Target, a PIG-L family deacetylase from Eubacteriales: MTVSGEKVLFIGSHPDDIDLGCAICMHDHYLKNDRIKTMVLTRGEKGNGNVNSNRVLEECKSFKILAPEAENIFFDFPDTMLFHHMNEIIEEIKNAVIGDVPDVVYIPSIHDFHQDHVVTYECAMAVFNSVKIRKIICYETPSTMPGFSPNYFKVCDLDNFGIKVKAIKCHESQADKPYVDYETIYSIAKMRANQGRYHEGVAEAFEIIRFSEMVL

Starting minibinder: VRFTAEVQPSPSGHRRYTFRAKPLADDGDDDDDDDELLERLFRLFEESEREEDSSDSGSRRRFVIR

Co-folded model of the target and the binder:
């Protein structure tokens, strides 16, 4: 008898946010036959300086590796200016969840240097306070600040870590950024596994905001 | 692999772009071929965006490539 999968929603401000924080997590959901949707609010057009690149295409290549069959939704809100569009972003998040309520959502942490990440968190929570989302989990990015208090660790072996590295490398326009360097990605993942008490693995770290379950 | 792209207006007035990849039952597993198909999809999608801006039509559009 087949068990029905969960409905999972990932929300990010820019291409690569979800990948950097949630690649192992997303791939795990895919392997469990969960139904995956992603929402990326901007095209990330300010992230490569003078390089003319298609970051949405890069993200689609990455998500195809992590979770083929996922529904990948993109918007064209202006990069670095999400705070001007909060009501519109709330409307789009609400539209995405009302007709098909997810079982679990992943959003950026409010403890973040990047204002777009903070705005994304606040817009999502405004919706989730009125739509009954039972599992709300925050992920980290390179701009996440102290105050992010991880209490949920998804641990994997090096084969699954390789999938995260492969996905992040699809973001060719970001290859010169210091936070996509292999040693940096590995060191963060190793430190988080140690925090989760899995000294032989690597991990992604999360902060649970809400985690409710119905008992049978 | 079949790639689908869809663009439509949304309640905010911003465009919603939806992409999906579906493995085919008898499909090979050559990732390089999949990347080429996805790049072709994006070229078709981008060409369509320029034509719509010229025509000023905000209709729903769907693209499929295999």

All structures and changes in binding described here are computed predictions, not measurements.

## Variant 1

Q: Imagine the starting binder with only F45→V, in its helix. How would its affinity compare?

A: Predicted affinity is higher, making this the current lead. F45 only grazes the target's R43, and the smaller valine makes no lasting target contact, so the contacts leave the gain unexplained.

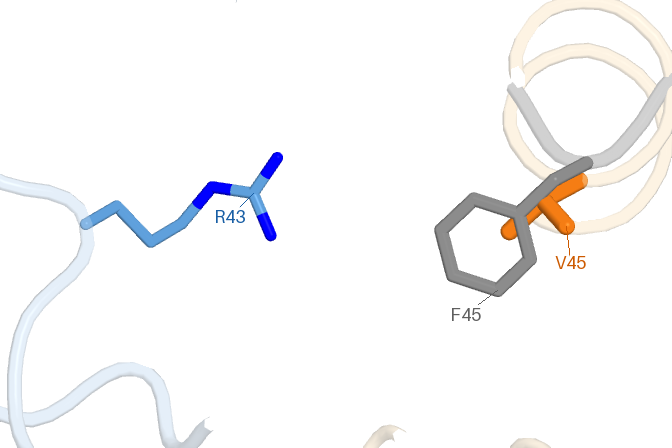
F45→V near the target's R43, with the old side chain gray, the new one orange and target residues blue. In every panel, a dashed line is a polar contact in that particular model; the text goes by what most predictions agree on, which may be fewer bonds.

## Variant 2

Q: What would you expect Y17→L, in the binder's second strand, to do to binding strength?

A: Probably nothing, by prediction, so the lead stays. Like tyrosine, leucine rests against the target's F74 and keeps the backbone hydrogen bond to it, suggesting that the ring is dispensable.

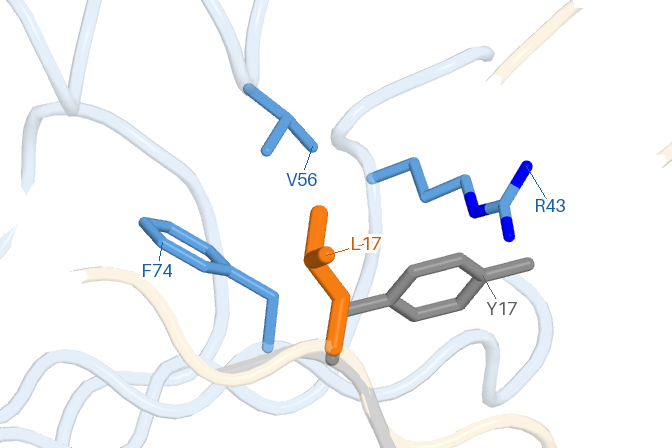
Y17→L with the target's R43, V56 and F74.

## Variant 3

Q: Does L38→P, in the binder's helix, improve recognition of the target?

A: No, predicted recognition worsens sharply, and the edit is dropped. L38 nestles against the target's L57, C60 and K61, whereas the proline variant cannot be placed reliably. Proline probably disrupts the helix as well as removing nonpolar bulk.

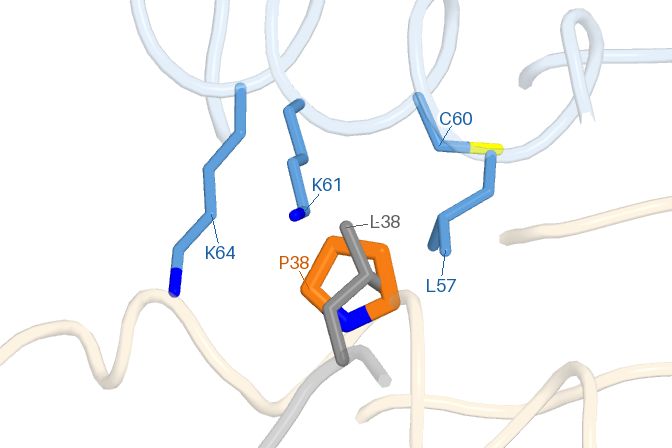
L38→P beside the target's L57, C60, K61 and K64.

## Variant 4

Q: What does the strand edit R16→Q mean for target engagement?

A: Engagement is predicted to hold steady, and the lead stands. Glutamine loses arginine's salt bridge to the target's E71 but still lies against I73 and F75. The charge appears optional.

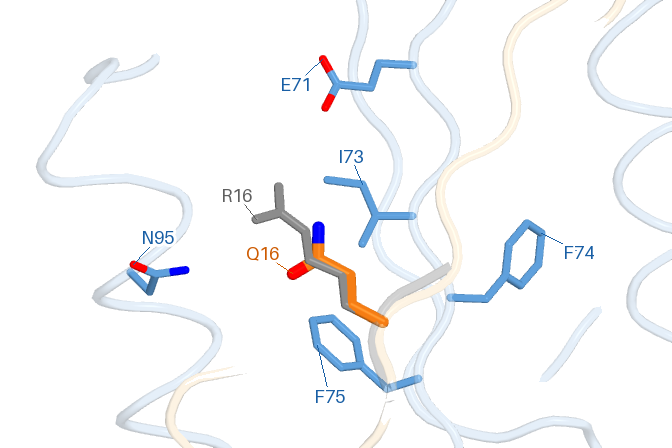
R16→Q with the target's E71, I73 and F75.

## Variant 5

Q: How does P11→A, in a binder loop, affect affinity?

A: It has no discernible computed effect and is not kept. Proline touches the target's E91 and N95, while alanine reaches only E91. Neither the rigid ring nor the N95 contact seems essential.

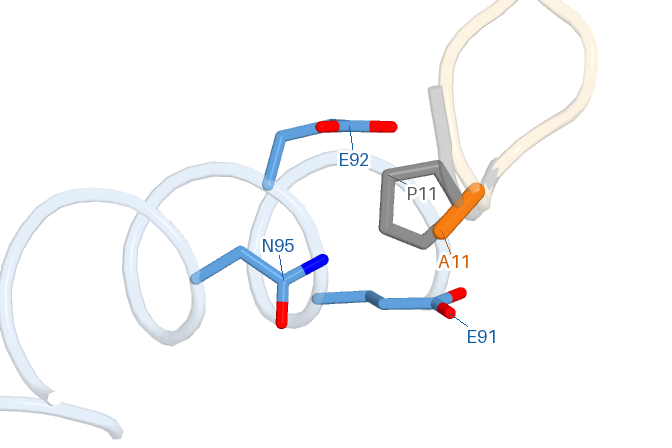
P11→A near the target's E91, E92 and N95.

## Variant 6

Q: Would you expect R20→E in the strand and F42→Q in the helix to help the binder engage?

A: No, they are predicted to hinder it greatly, and both are discarded. In the lead, R20 forms a salt bridge with the target's E71, and F42 sits against N54, V56, L57 and C60. The variant has no dependable modelled placement. Charge repulsion or lost nonpolar contact could be responsible, but this pair cannot separate them.

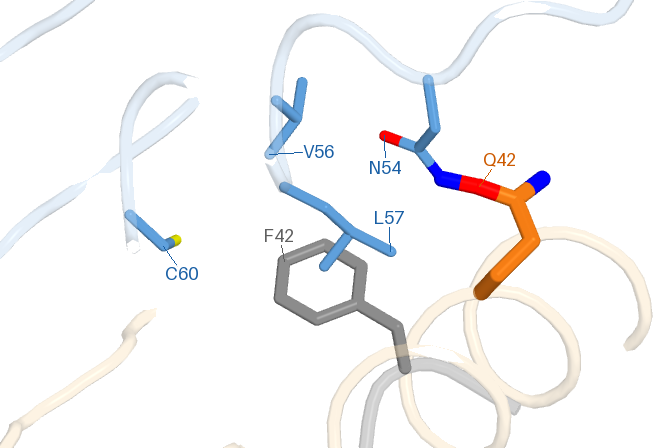
F42→Q with the target's N54, V56, L57 and C60.

## Variant 7

Q: Imagine the current lead with H14→R and F19→Y, both in the second strand. How would its affinity compare?

A: Predicted affinity is higher, and this becomes the current lead. H14 hydrogen-bonds to the target's D76 and touches F77. The longer, positively charged arginine keeps the F77 contact, forms a salt bridge with D76, and hydrogen-bonds to H85 and the D76 backbone.

Y19 retains phenylalanine's contacts with the target's C60 and F74 and its backbone pairing with N72. Arginine's new bonds offer a plausible explanation, but neither edit is tested alone.

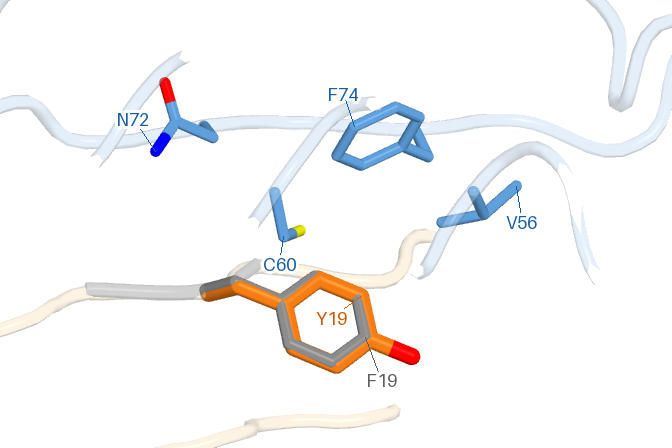
F19→Y among the target's V56, C60, N72 and F74.

## Variant 8

Q: What, if anything, should the helix edit F42→Y do to binding strength?

A: It is predicted to weaken binding, so F42 stays. Tyrosine gains hydrogen bonds to the target's R43 and the S53 backbone and still touches V56 and L57, but loses N54 and C60. Its hydroxyl may pull the ring out of a snug, largely nonpolar site.

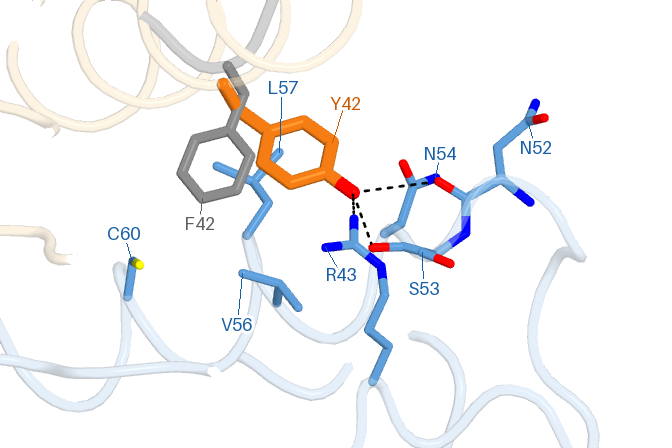
F42→Y with the target's R43, S53, V56, L57 and C60.

## Variant 9

Q: Does the strand edit Y19→I confer better recognition?

A: No, modelled recognition worsens, and Y19 is retained. Isoleucine preserves the contacts with the target's C60, F74 and N72, though the binder's L38 loses touch with the target's L57. A flat ring may fill this space better than a short, branched side chain.

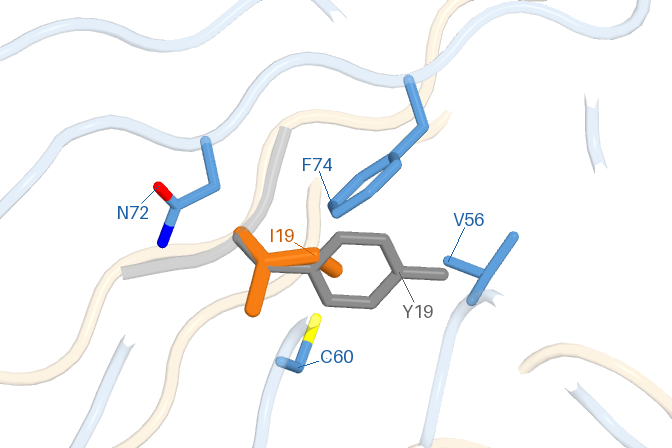
Y19→I beside the target's V56, C60, N72 and F74.

## Variant 10

Q: What follows for engagement from T18→V, in the same strand?

A: No change is predicted, and the lead stays. Threonine and valine are similar in shape and both rest against the target's E71, so the hydroxyl seems to add little.

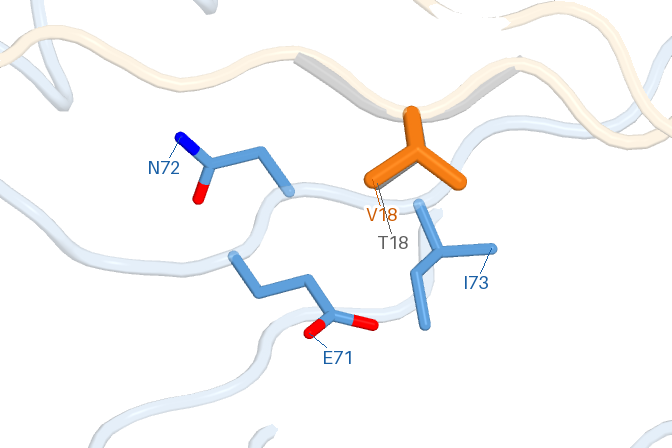
T18→V near the target's E71, N72 and I73.

## Variant 11

Q: How does affinity respond to Y19→I combined with D31→E in the helix?

A: Computed affinity decreases, and neither edit is kept. I19 again holds tyrosine's contacts while the binder's L38 loses the target's L57. D31 forms salt bridges with the target's K64 and K166, whereas E31 keeps only K166. Given variant 9, Y19→I could account for the decline.

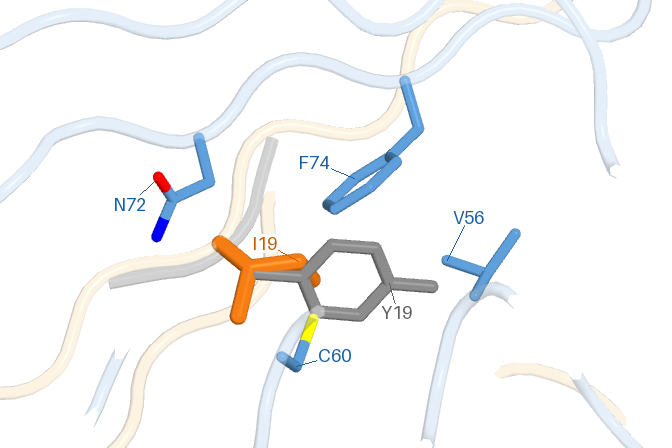
Y19→I with the target's V56, C60, N72 and F74.

## Variant 12

Q: Should the strand edits R15→F and Y19→I help the binder engage?

A: No, they are predicted to hinder it severely, so the lead stands. R15 only brushes the target's F74, F75 and D76, while F15 makes a backbone hydrogen bond to D76. I19 keeps tyrosine's partners, and the binder's F42 loses the target's N54. The drop exceeds that of Y19→I alone, implicating R15→F in this combination, though the contacts give no clear reason.

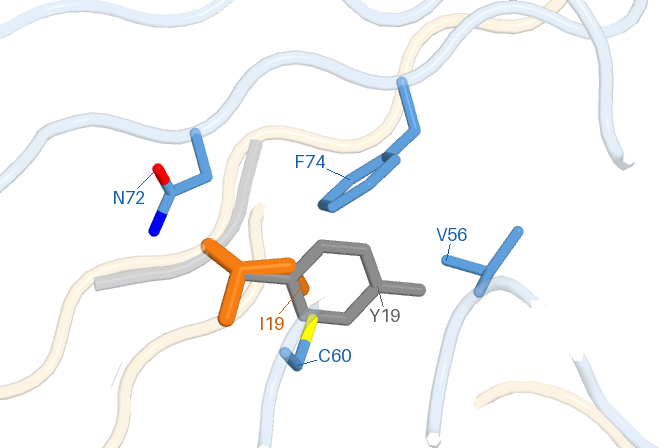
Y19→I amid the target's V56, C60, N72 and F74.

## Variant 13

Q: Suppose D31→E is the only difference from the current lead. How does affinity compare?

A: Predicted affinity is comparable, and D31 stays. The longer glutamate gives up the salt bridge to the target's K64 but holds K166. This apparently costs little, supporting Y19→I as the liability in variant 11.

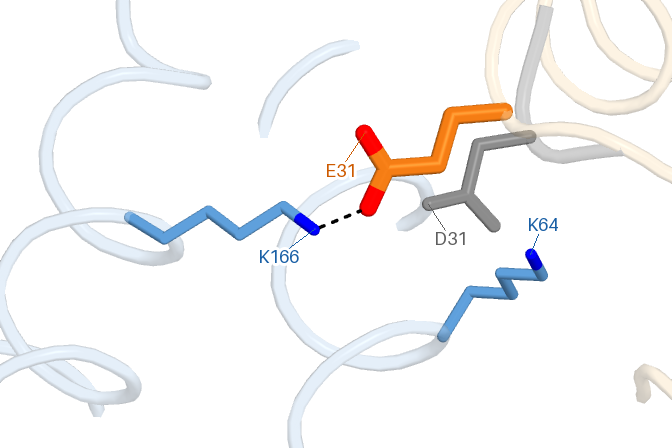
D31→E with the target's K64 and K166.

## Variant 14

Q: What would you expect the helix edit E46→A to do to binding strength?

A: Probably nothing, according to the prediction, and it is not adopted. Glutamate hydrogen-bonds to the target's N54, while alanine makes no persistent contact. That bond may be worth little because water can replace it.

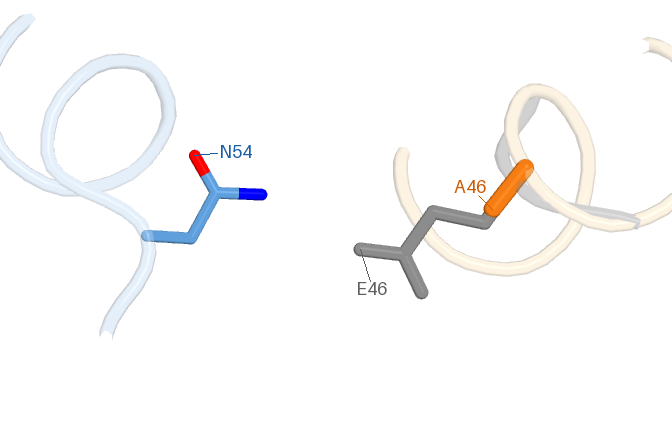
E46→A near the target's N54.

## Variant 15

Q: Does D34→S, in the helix, improve recognition?

A: No, predicted recognition is unaffected, and the lead remains. Serine replaces aspartate's salt bridge to the target's K64 with a hydrogen bond. The binder's D31 also loses its bridge to K64, but D35 gains one, so neighboring acids may cover for each other.

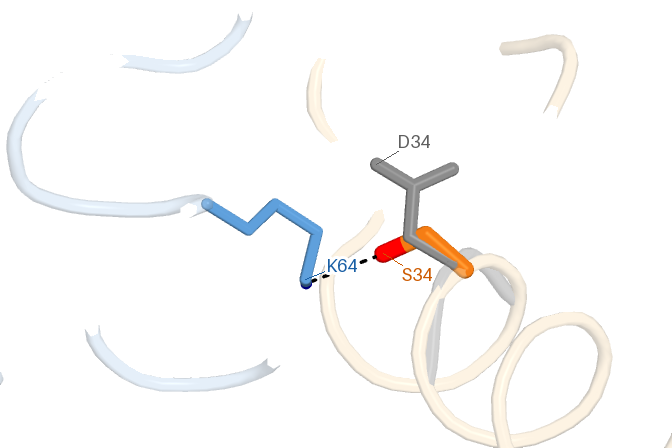
D34→S beside the target's K64.

## Variant 16

Q: What is the consequence of F42→Q alone for engagement?

A: Predicted engagement is far weaker, and F42 stays. Without the ring against the target's N54, V56, L57 and C60, no reliable complex emerges. Polar glutamine is probably a poor match for this patch. The edit could explain variant 6 by itself, leaving the effect of R20→E unknown.

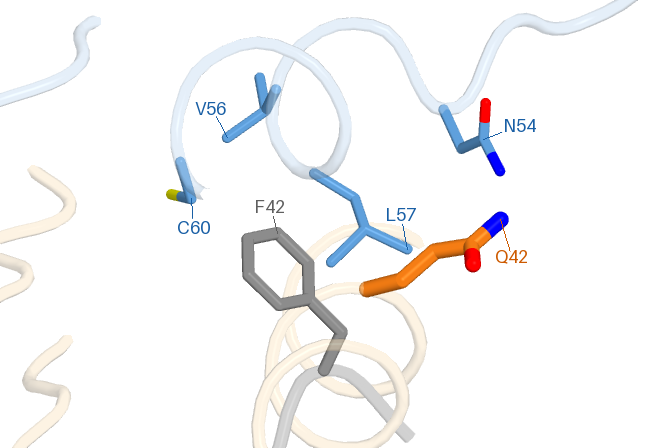
F42→Q among the target's N54, V56, L57 and C60.

## Variant 17

Q: What effect do T18→V and F42→Y together have on affinity?

A: Modelled affinity decreases, and both are set aside. V18 keeps the target's E71 and adds I73. Y42 hydrogen-bonds to the target's R43 and touches N54, V56 and L57, but again loses C60. Since T18→V alone is neutral and F42→Y alone unfavorable, tyrosine is the likely cause.

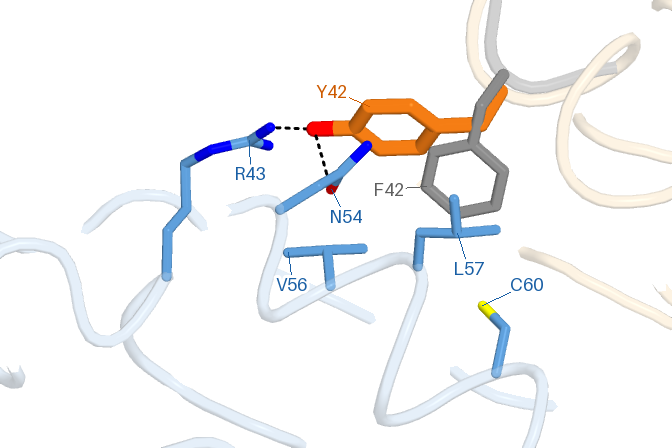
F42→Y with the target's R43, N54, V56, L57 and C60.

## What the target wants

The best design overall is variant 7, which carries F45→V, H14→R and F19→Y and is predicted to bind far better than the starting binder.

Final sequence: VRFTAEVQPSPSGRRRYTYRAKPLADDGDDDDDDDELLERLFRLVEESEREEDSSDSGSRRRFVIR

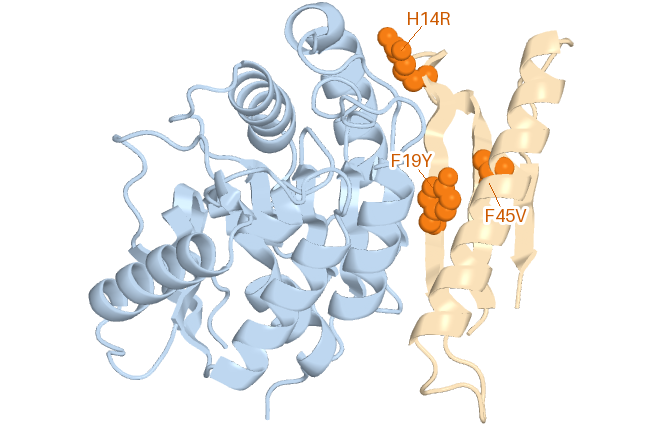
The final complex, with the target pale blue, the binder pale orange and side chains that differ from the start as orange spheres.

The predictions favor a binder strand whose backbone, at positions 17 and 19, pairs with the target's F74 and N72, alongside a helix covering V56, L57 and C60. The binder's nonpolar anchors appear to matter most: phenylalanine at 42, an aromatic ring at 19 and leucine at 38, although only proline is tried there. Valine is preferred to phenylalanine at 45, and arginine at 14, facing the target's D76, is favored together with tyrosine at 19.

Binder positions 11, 16, 17, 18, 31, 34 and 46 each tolerate the edit tried, suggesting that several salt bridges and hydrogen bonds are individually dispensable. The predictions argue against proline at 38, glutamine or tyrosine at 42, and isoleucine at 19, especially alongside phenylalanine at 15.